Binding this site on an outer surface protein from Bacillota means covering exposed aromatic and aliphatic side chains while accommodating the charges and backbone groups among them. Much of the surface is loop, so a helical binder has to fit an irregular shape as well as a mixed chemistry.

The target sequence: MHRMGISLYPEHSTEQIDYEYMKLAAKYGFNRIFTCLLSVRESTEIVIDKFKRFIEQAHNLGFIVAVDTNISVFSKMGATPYDLKIFSDMKVDIIRLDGHFGEMEDIAITQNPYGIAIEFNGSSNIALDLMIERGANTHNMIVCHNFYPQKYTGLGWNKFMEFTNKYKALGLSVAAFVSSNNDKTFGPWPVYEGLPTCEMHRELPIDLQVRHLLATNKIDDILIGNAYATEDELKAISQVNKTKITFKLELADNITEEEENIIYNYPHFGRGDASDYMTRSSMPRLDYKNKRIPYRKYDKDFFHRGDVVIVNDNLPHYRGELEIVTKDISNDGQRNFVARIPEQELILLDLLKPEYPFGFIKIK

The starting minibinder, 84 residues long: FFSEFLSSSGSSSSSFLRQMMLFLARKLERKARRRGRDLRDEAREYFDENWDFFMSYPTFDRLFGGRDPVDAAAEFLLEVLRRE

All structures and binding outcomes here were computed, and none was checked by experiment. Each variant was made from, and compared with, the best design so far, called the template.

## Positions 14 and 23

The first variant changed serine 14 to aspartate and phenylalanine 23 to tyrosine, both in binder helix 2. Ser14 had no lasting target contact, while Phe23 lay against the target's Tyr266, Pro267 and Met283. The variant was predicted to bind about as well as the template, which was retained. Asp14 found no partner and Tyr23 kept the same neighbours, suggesting room for a hydroxyl but little use for one.

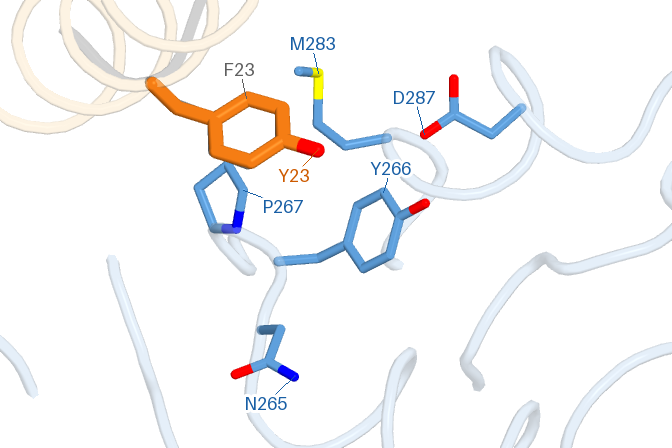
Phenylalanine 23 to tyrosine near the target's Tyr266, Pro267 and Met283, with the old side chain gray, the new one orange and target residues blue. These views use one predicted model apiece and draw its polar contacts as dashes; the text counts only contacts that most of the models share.

## Positions 11 and 58

Next came serine 11 to tyrosine, in a loop grazing the target's Asn217, and proline 58 to asparagine, in helix 4 against the target's Asp273. Introducing them lowered predicted binding, and both were dropped. Tyr11 spread over the target's Leu214, Ala215 and Lys242 through Ile245, adding hydrogen bonds, and the Asn58 backbone bonded to the target's Glu355. These added contacts did not explain the loss.

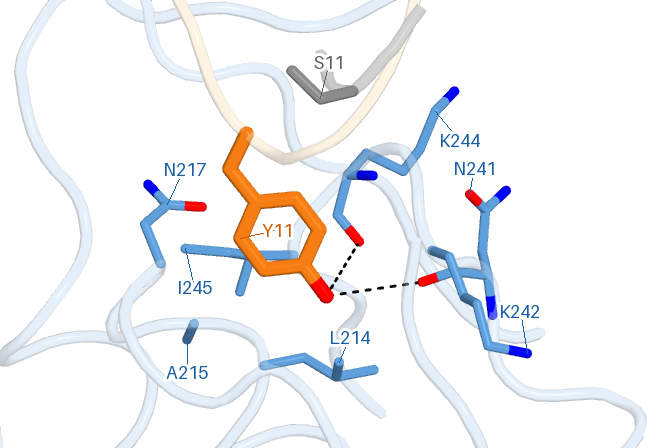
Serine 11 to tyrosine near the target's Leu214, Asn217 and Lys244, with the old binder laid onto the new pose.

## Positions 14 and 27

Serine 14 to leucine was paired with lysine 27 to tyrosine. Of these helix 2 residues, only Lys27 engaged the target, through a salt bridge to Asp287. Expected binding was weaker than the template's, so neither was kept. Leu14 made no steady contact and Tyr27 merely brushed the aspartate. Losing the charge pair was the likely cost, though it was not tested alone.

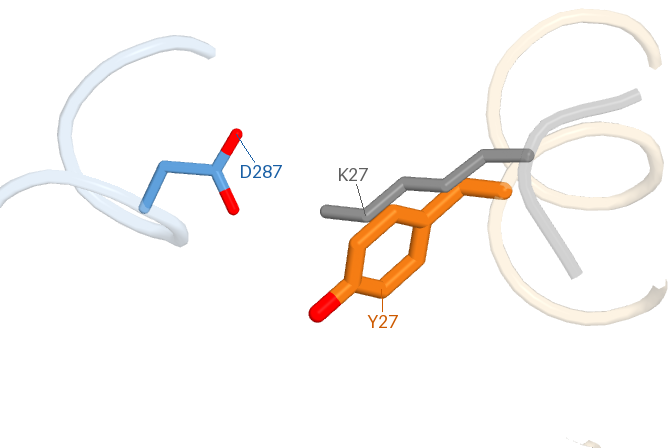
Lysine 27 to tyrosine beside the target's Asp287.

## Position 51

Tryptophan 51 to leucine altered a helix 3 residue with no stable target contact. What it did was boost predicted binding, and this variant became the template. Leu51 did not engage the target either, although the binder's Pro58 gained contact with the target's Gly272. The benefit was presumably indirect, perhaps through how the binder's helices settled around a smaller side chain.

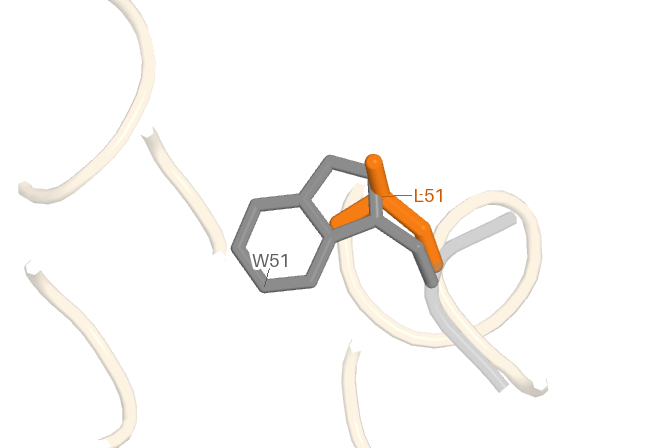
Tryptophan 51 to leucine, with no target residue close enough to draw.

## Position 20

Methionine 20 to leucine changed a helix 2 side chain resting on the target's Phe269 and Met283. When it was introduced, modelled binding weakened, so methionine stayed. Leu20 reached the same partners, but contacts shifted around it: among other changes, the binder's Phe16 and Leu24 lost the target's Pro357 and Met283, respectively. Flexible, unbranched methionine probably fitted this space better.

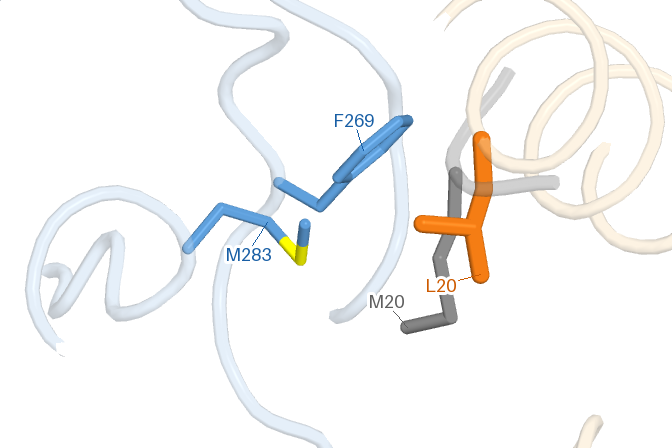
Methionine 20 to leucine beside the target's Phe269 and Met283.

## Position 23

Phenylalanine 23 to tryptophan enlarged the ring facing the target's Tyr266, Pro267 and Met283. This variant was expected to bind about as tightly as the template, and was not adopted. Trp23 preserved the packing and hydrogen-bonded to the backbone of the target's Asn265. That bond may only have repaid the cost of displacing water.

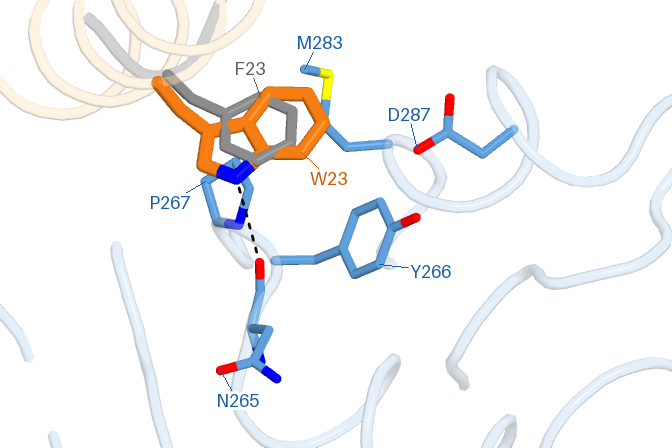
Phenylalanine 23 to tryptophan near the target's Asn265, Tyr266, Pro267 and Met283.

## Positions 27 and 54

Lysine 27 to serine came with phenylalanine 54 to aspartate. Lys27 had paired with the target's Asp287, and Phe54, in helix 3, had covered the target's Leu286. Introducing both sharply lowered predicted binding, and they were discarded. The binder could no longer be placed reliably, leaving no contacts to interpret. Removing a salt bridge and putting a carboxylate against a leucine could each have contributed.

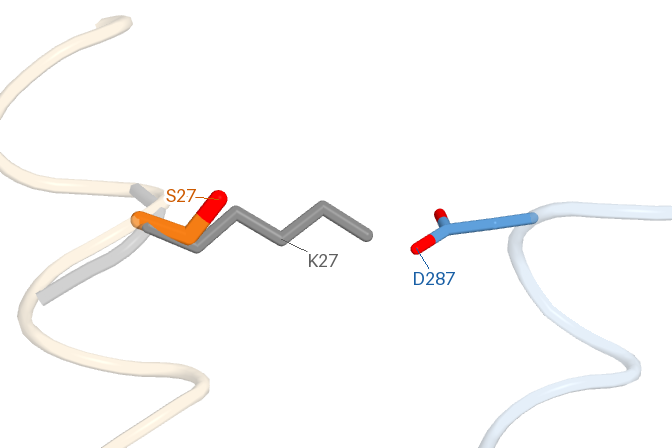
Lysine 27 to serine near the target's Asp287, with the variant laid onto the earlier design's pose.

## Positions 23 and 57

Here the replacements were phenylalanine 23 to asparagine and tyrosine 57 to methionine. Phe23 had met the target's Tyr266, Pro267 and Met283, while Tyr57 reached from a loop to the target's Phe269. Expected binding was far weaker than the template's, and the pair was rejected. No trustworthy binding arrangement emerged. Loss of aromatic surface was a plausible cause, but the two rings' contributions could not be separated.

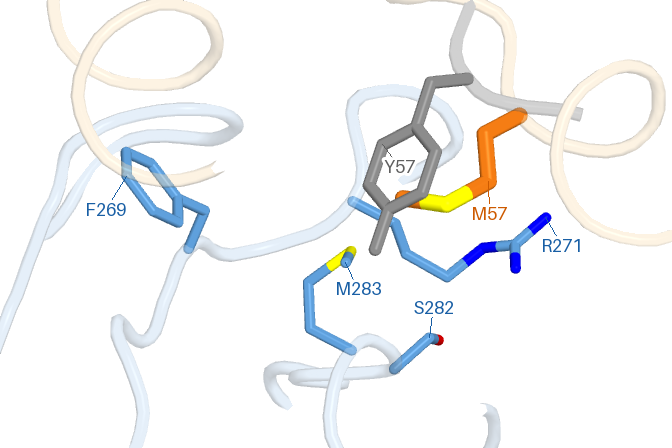
Tyrosine 57 to methionine, with the target's Phe269, Arg271, Ser282 and Met283.

## Positions 15 and 16

Serine 15 to asparagine and phenylalanine 16 to methionine changed neighbours in helix 2. Ser15 had skimmed the target's Thr243 and Pro357, and Phe16 had lain on its Phe269, Glu355 and Pro357. The effect was to boost computed binding, and both entered the template.

Asn15 hydrogen-bonded to the Thr243 backbone and leaned on Pro357, while Met16 kept the old ring's partners. Elsewhere, the binder's Thr59 gained a backbone bond to Glu355, and its Ser56 lost a bond to the target's Arg271. The amide's longer reach, methionine's pliability or both may have helped.

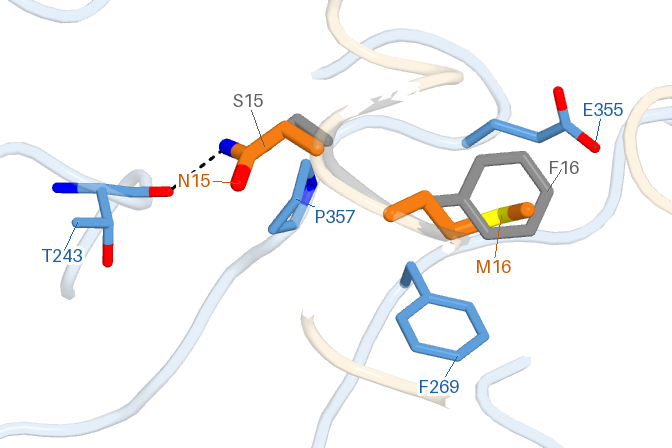
Serine 15 to asparagine and phenylalanine 16 to methionine, with the target's Thr243, Phe269, Glu355 and Pro357.

## Positions 20 and 50

Methionine 20 to tryptophan was combined with asparagine 50 to tryptophan. Met20 had touched the target's Phe269 and Met283; Asn50, in helix 3, had touched its Leu286 and hydrogen-bonded to its Lys289. With these introduced, predicted binding was greatly weakened, and the template stood. Both indoles kept the old neighbours, but the Lys289 bond gave way to simple packing, and the binder's Asn15 lost its bond to the target's Thr243. Excess bulk may have disturbed the fit.

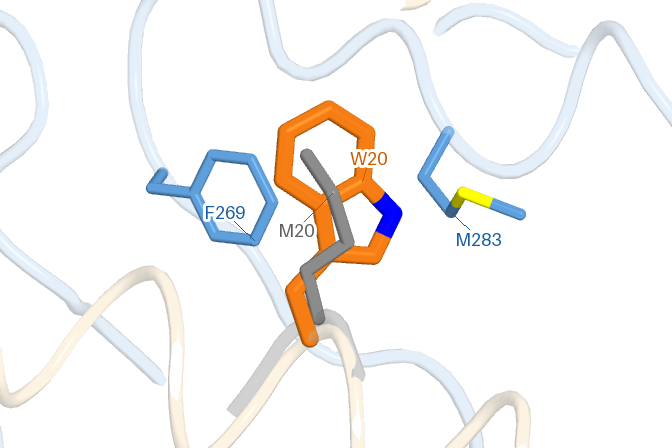
Methionine 20 to tryptophan beside the target's Phe269 and Met283.

## Position 58

Proline 58 to serine replaced the helix 4 residue lying against the target's Gly272. The variant was predicted to bind roughly as well as the template, so proline remained. The Ser58 backbone bonded to the target's Glu355, which the binder's Tyr57 now touched too. Unlike proline, serine has a backbone NH to donate, and the new bond perhaps offset the lost packing.

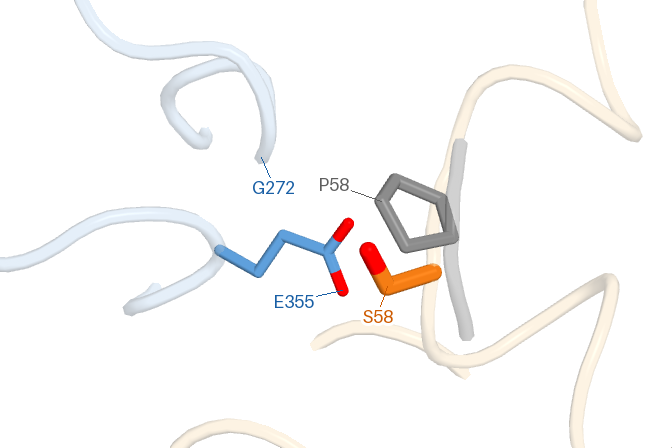
Proline 58 to serine near the target's Gly272 and Glu355.

## Positions 12 and 19

Serine 12 to proline and glutamine 19 to histidine both fell in helix 2. Ser12 had touched the target's Tyr356, while Gln19 had bonded to its Thr243 backbone and rested on its Pro357. Introducing the pair raised predicted binding, making this the template.

Pro12 contacted the target's Asn217 as well as Tyr356. His19 hydrogen-bonded to Thr243 and stayed on Pro357, while the binder's Asn15 gave up its previous contacts to pack against Thr243. Proline may have stiffened the start of the helix, and histidine offered a ring alongside hydrogen bonding, but neither could be credited alone.

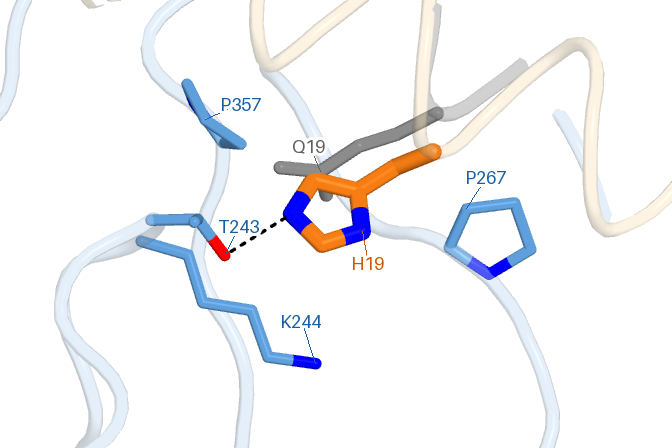
Glutamine 19 to histidine, with the target's Thr243, Lys244, Pro267 and Pro357.

## Position 16

Methionine 16 to proline changed the helix 2 residue facing the target's Phe269 and Glu355. Expected binding was much weaker than the template's, and methionine was retained. Pro16 kept both partners, but the binder's Asn15 and His19 lost their hold on the target's Thr243, and binder residues 11 to 13 rearranged their contacts. A proline this far into the helix probably distorted it by interrupting backbone hydrogen bonding.

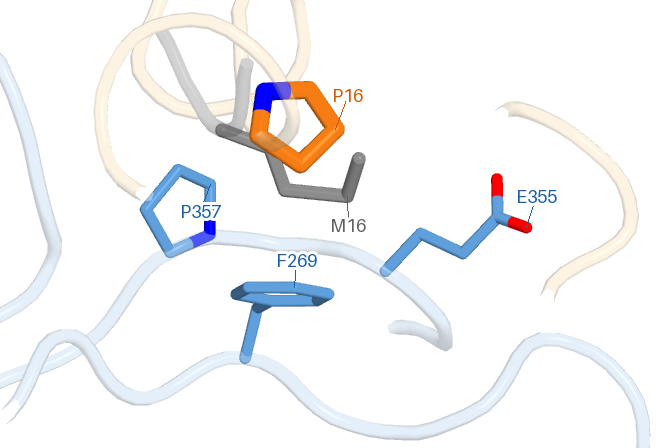
Methionine 16 to proline near the target's Phe269, Glu355 and Pro357.

## Position 24

Leucine 24 to histidine altered another helix 2 contact, this one with the target's Met283. What it did was reduce modelled binding, so leucine stayed. His24 only grazed the target's Met283 and Leu286. The binder's Phe23 also lost Met283, although its Phe54 and Tyr57 gained it. A polar imidazole seemed a poorer partner for methionine than leucine had been.

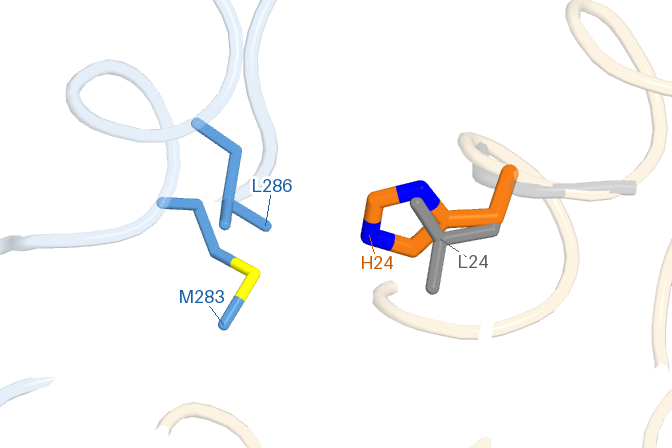
Leucine 24 to histidine beside the target's Met283 and Leu286.

## Positions 13 and 20

Serine 13 to phenylalanine accompanied methionine 20 to tryptophan in helix 2. Ser13 had no persistent partner, whereas Met20 sat on the target's Phe269 and Met283. When both were introduced, computed binding weakened, and neither was carried forward. Phe13 reached the target's Glu355 and Trp20 kept methionine's partners, but the binder's Phe23 lost Met283 and its Pro58 lost the target's Gly272 and Glu355. Crowding at position 20 was again plausible, though tryptophan was never tried there alone.

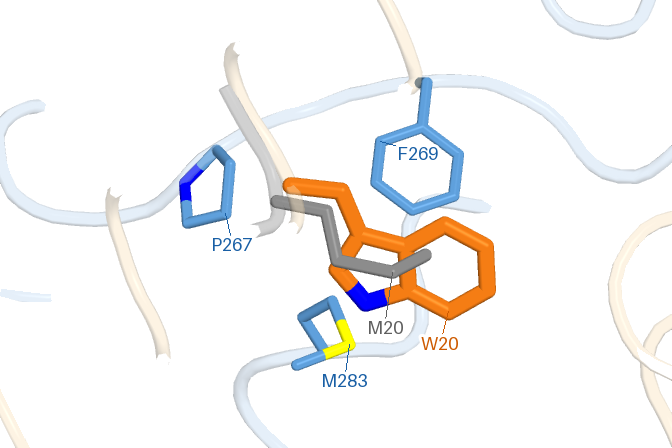
Methionine 20 to tryptophan, with the target's Phe269 and Met283.

## What the predictions favored

The best design combined serine 12 to proline, serine 15 to asparagine, phenylalanine 16 to methionine, glutamine 19 to histidine and tryptophan 51 to leucine. It was predicted to bind far better than the starting design, with a confidently modelled interface.

Its sequence: FFSEFLSSSGSPSSNMLRHMMLFLARKLERKARRRGRDLRDEAREYFDENLDFFMSYPTFDRLFGGRDPVDAAAEFLLEVLRRE

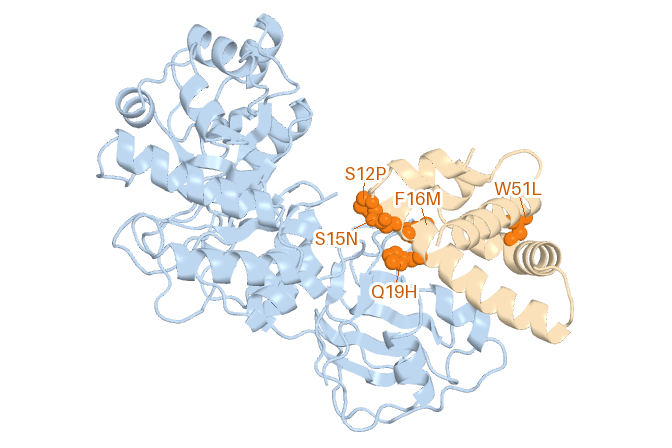
The whole final complex, target pale blue and binder pale orange, with side chains that differ from the start as orange spheres.

The predictions favored a hydrophobic face over the target's Phe269, Met283 and Leu286. On the binder, that meant flexible methionine at 20, an aromatic ring at 23 and leucine at 24, supported by Met16, Phe53, Phe54 and Tyr57. Polar contacts bordered this face, with the binder's His19, Lys27, Asn50 and Thr59 meeting the target's Thr243, Asp287, Lys289 and Glu355, respectively. Binder Pro12 and Asn15 each arrived in a favorable pair, and leucine was preferred to tryptophan at 51 without steadily touching the target.

The predictions argued against proline at 16, leucine at 20 and histidine at 24. Paired replacements also cautioned against bulk at 20 and 50, removing the charge at 27, and exchanging interface aromatics for small polar residues. Extra contacts alone did not ensure better predicted binding.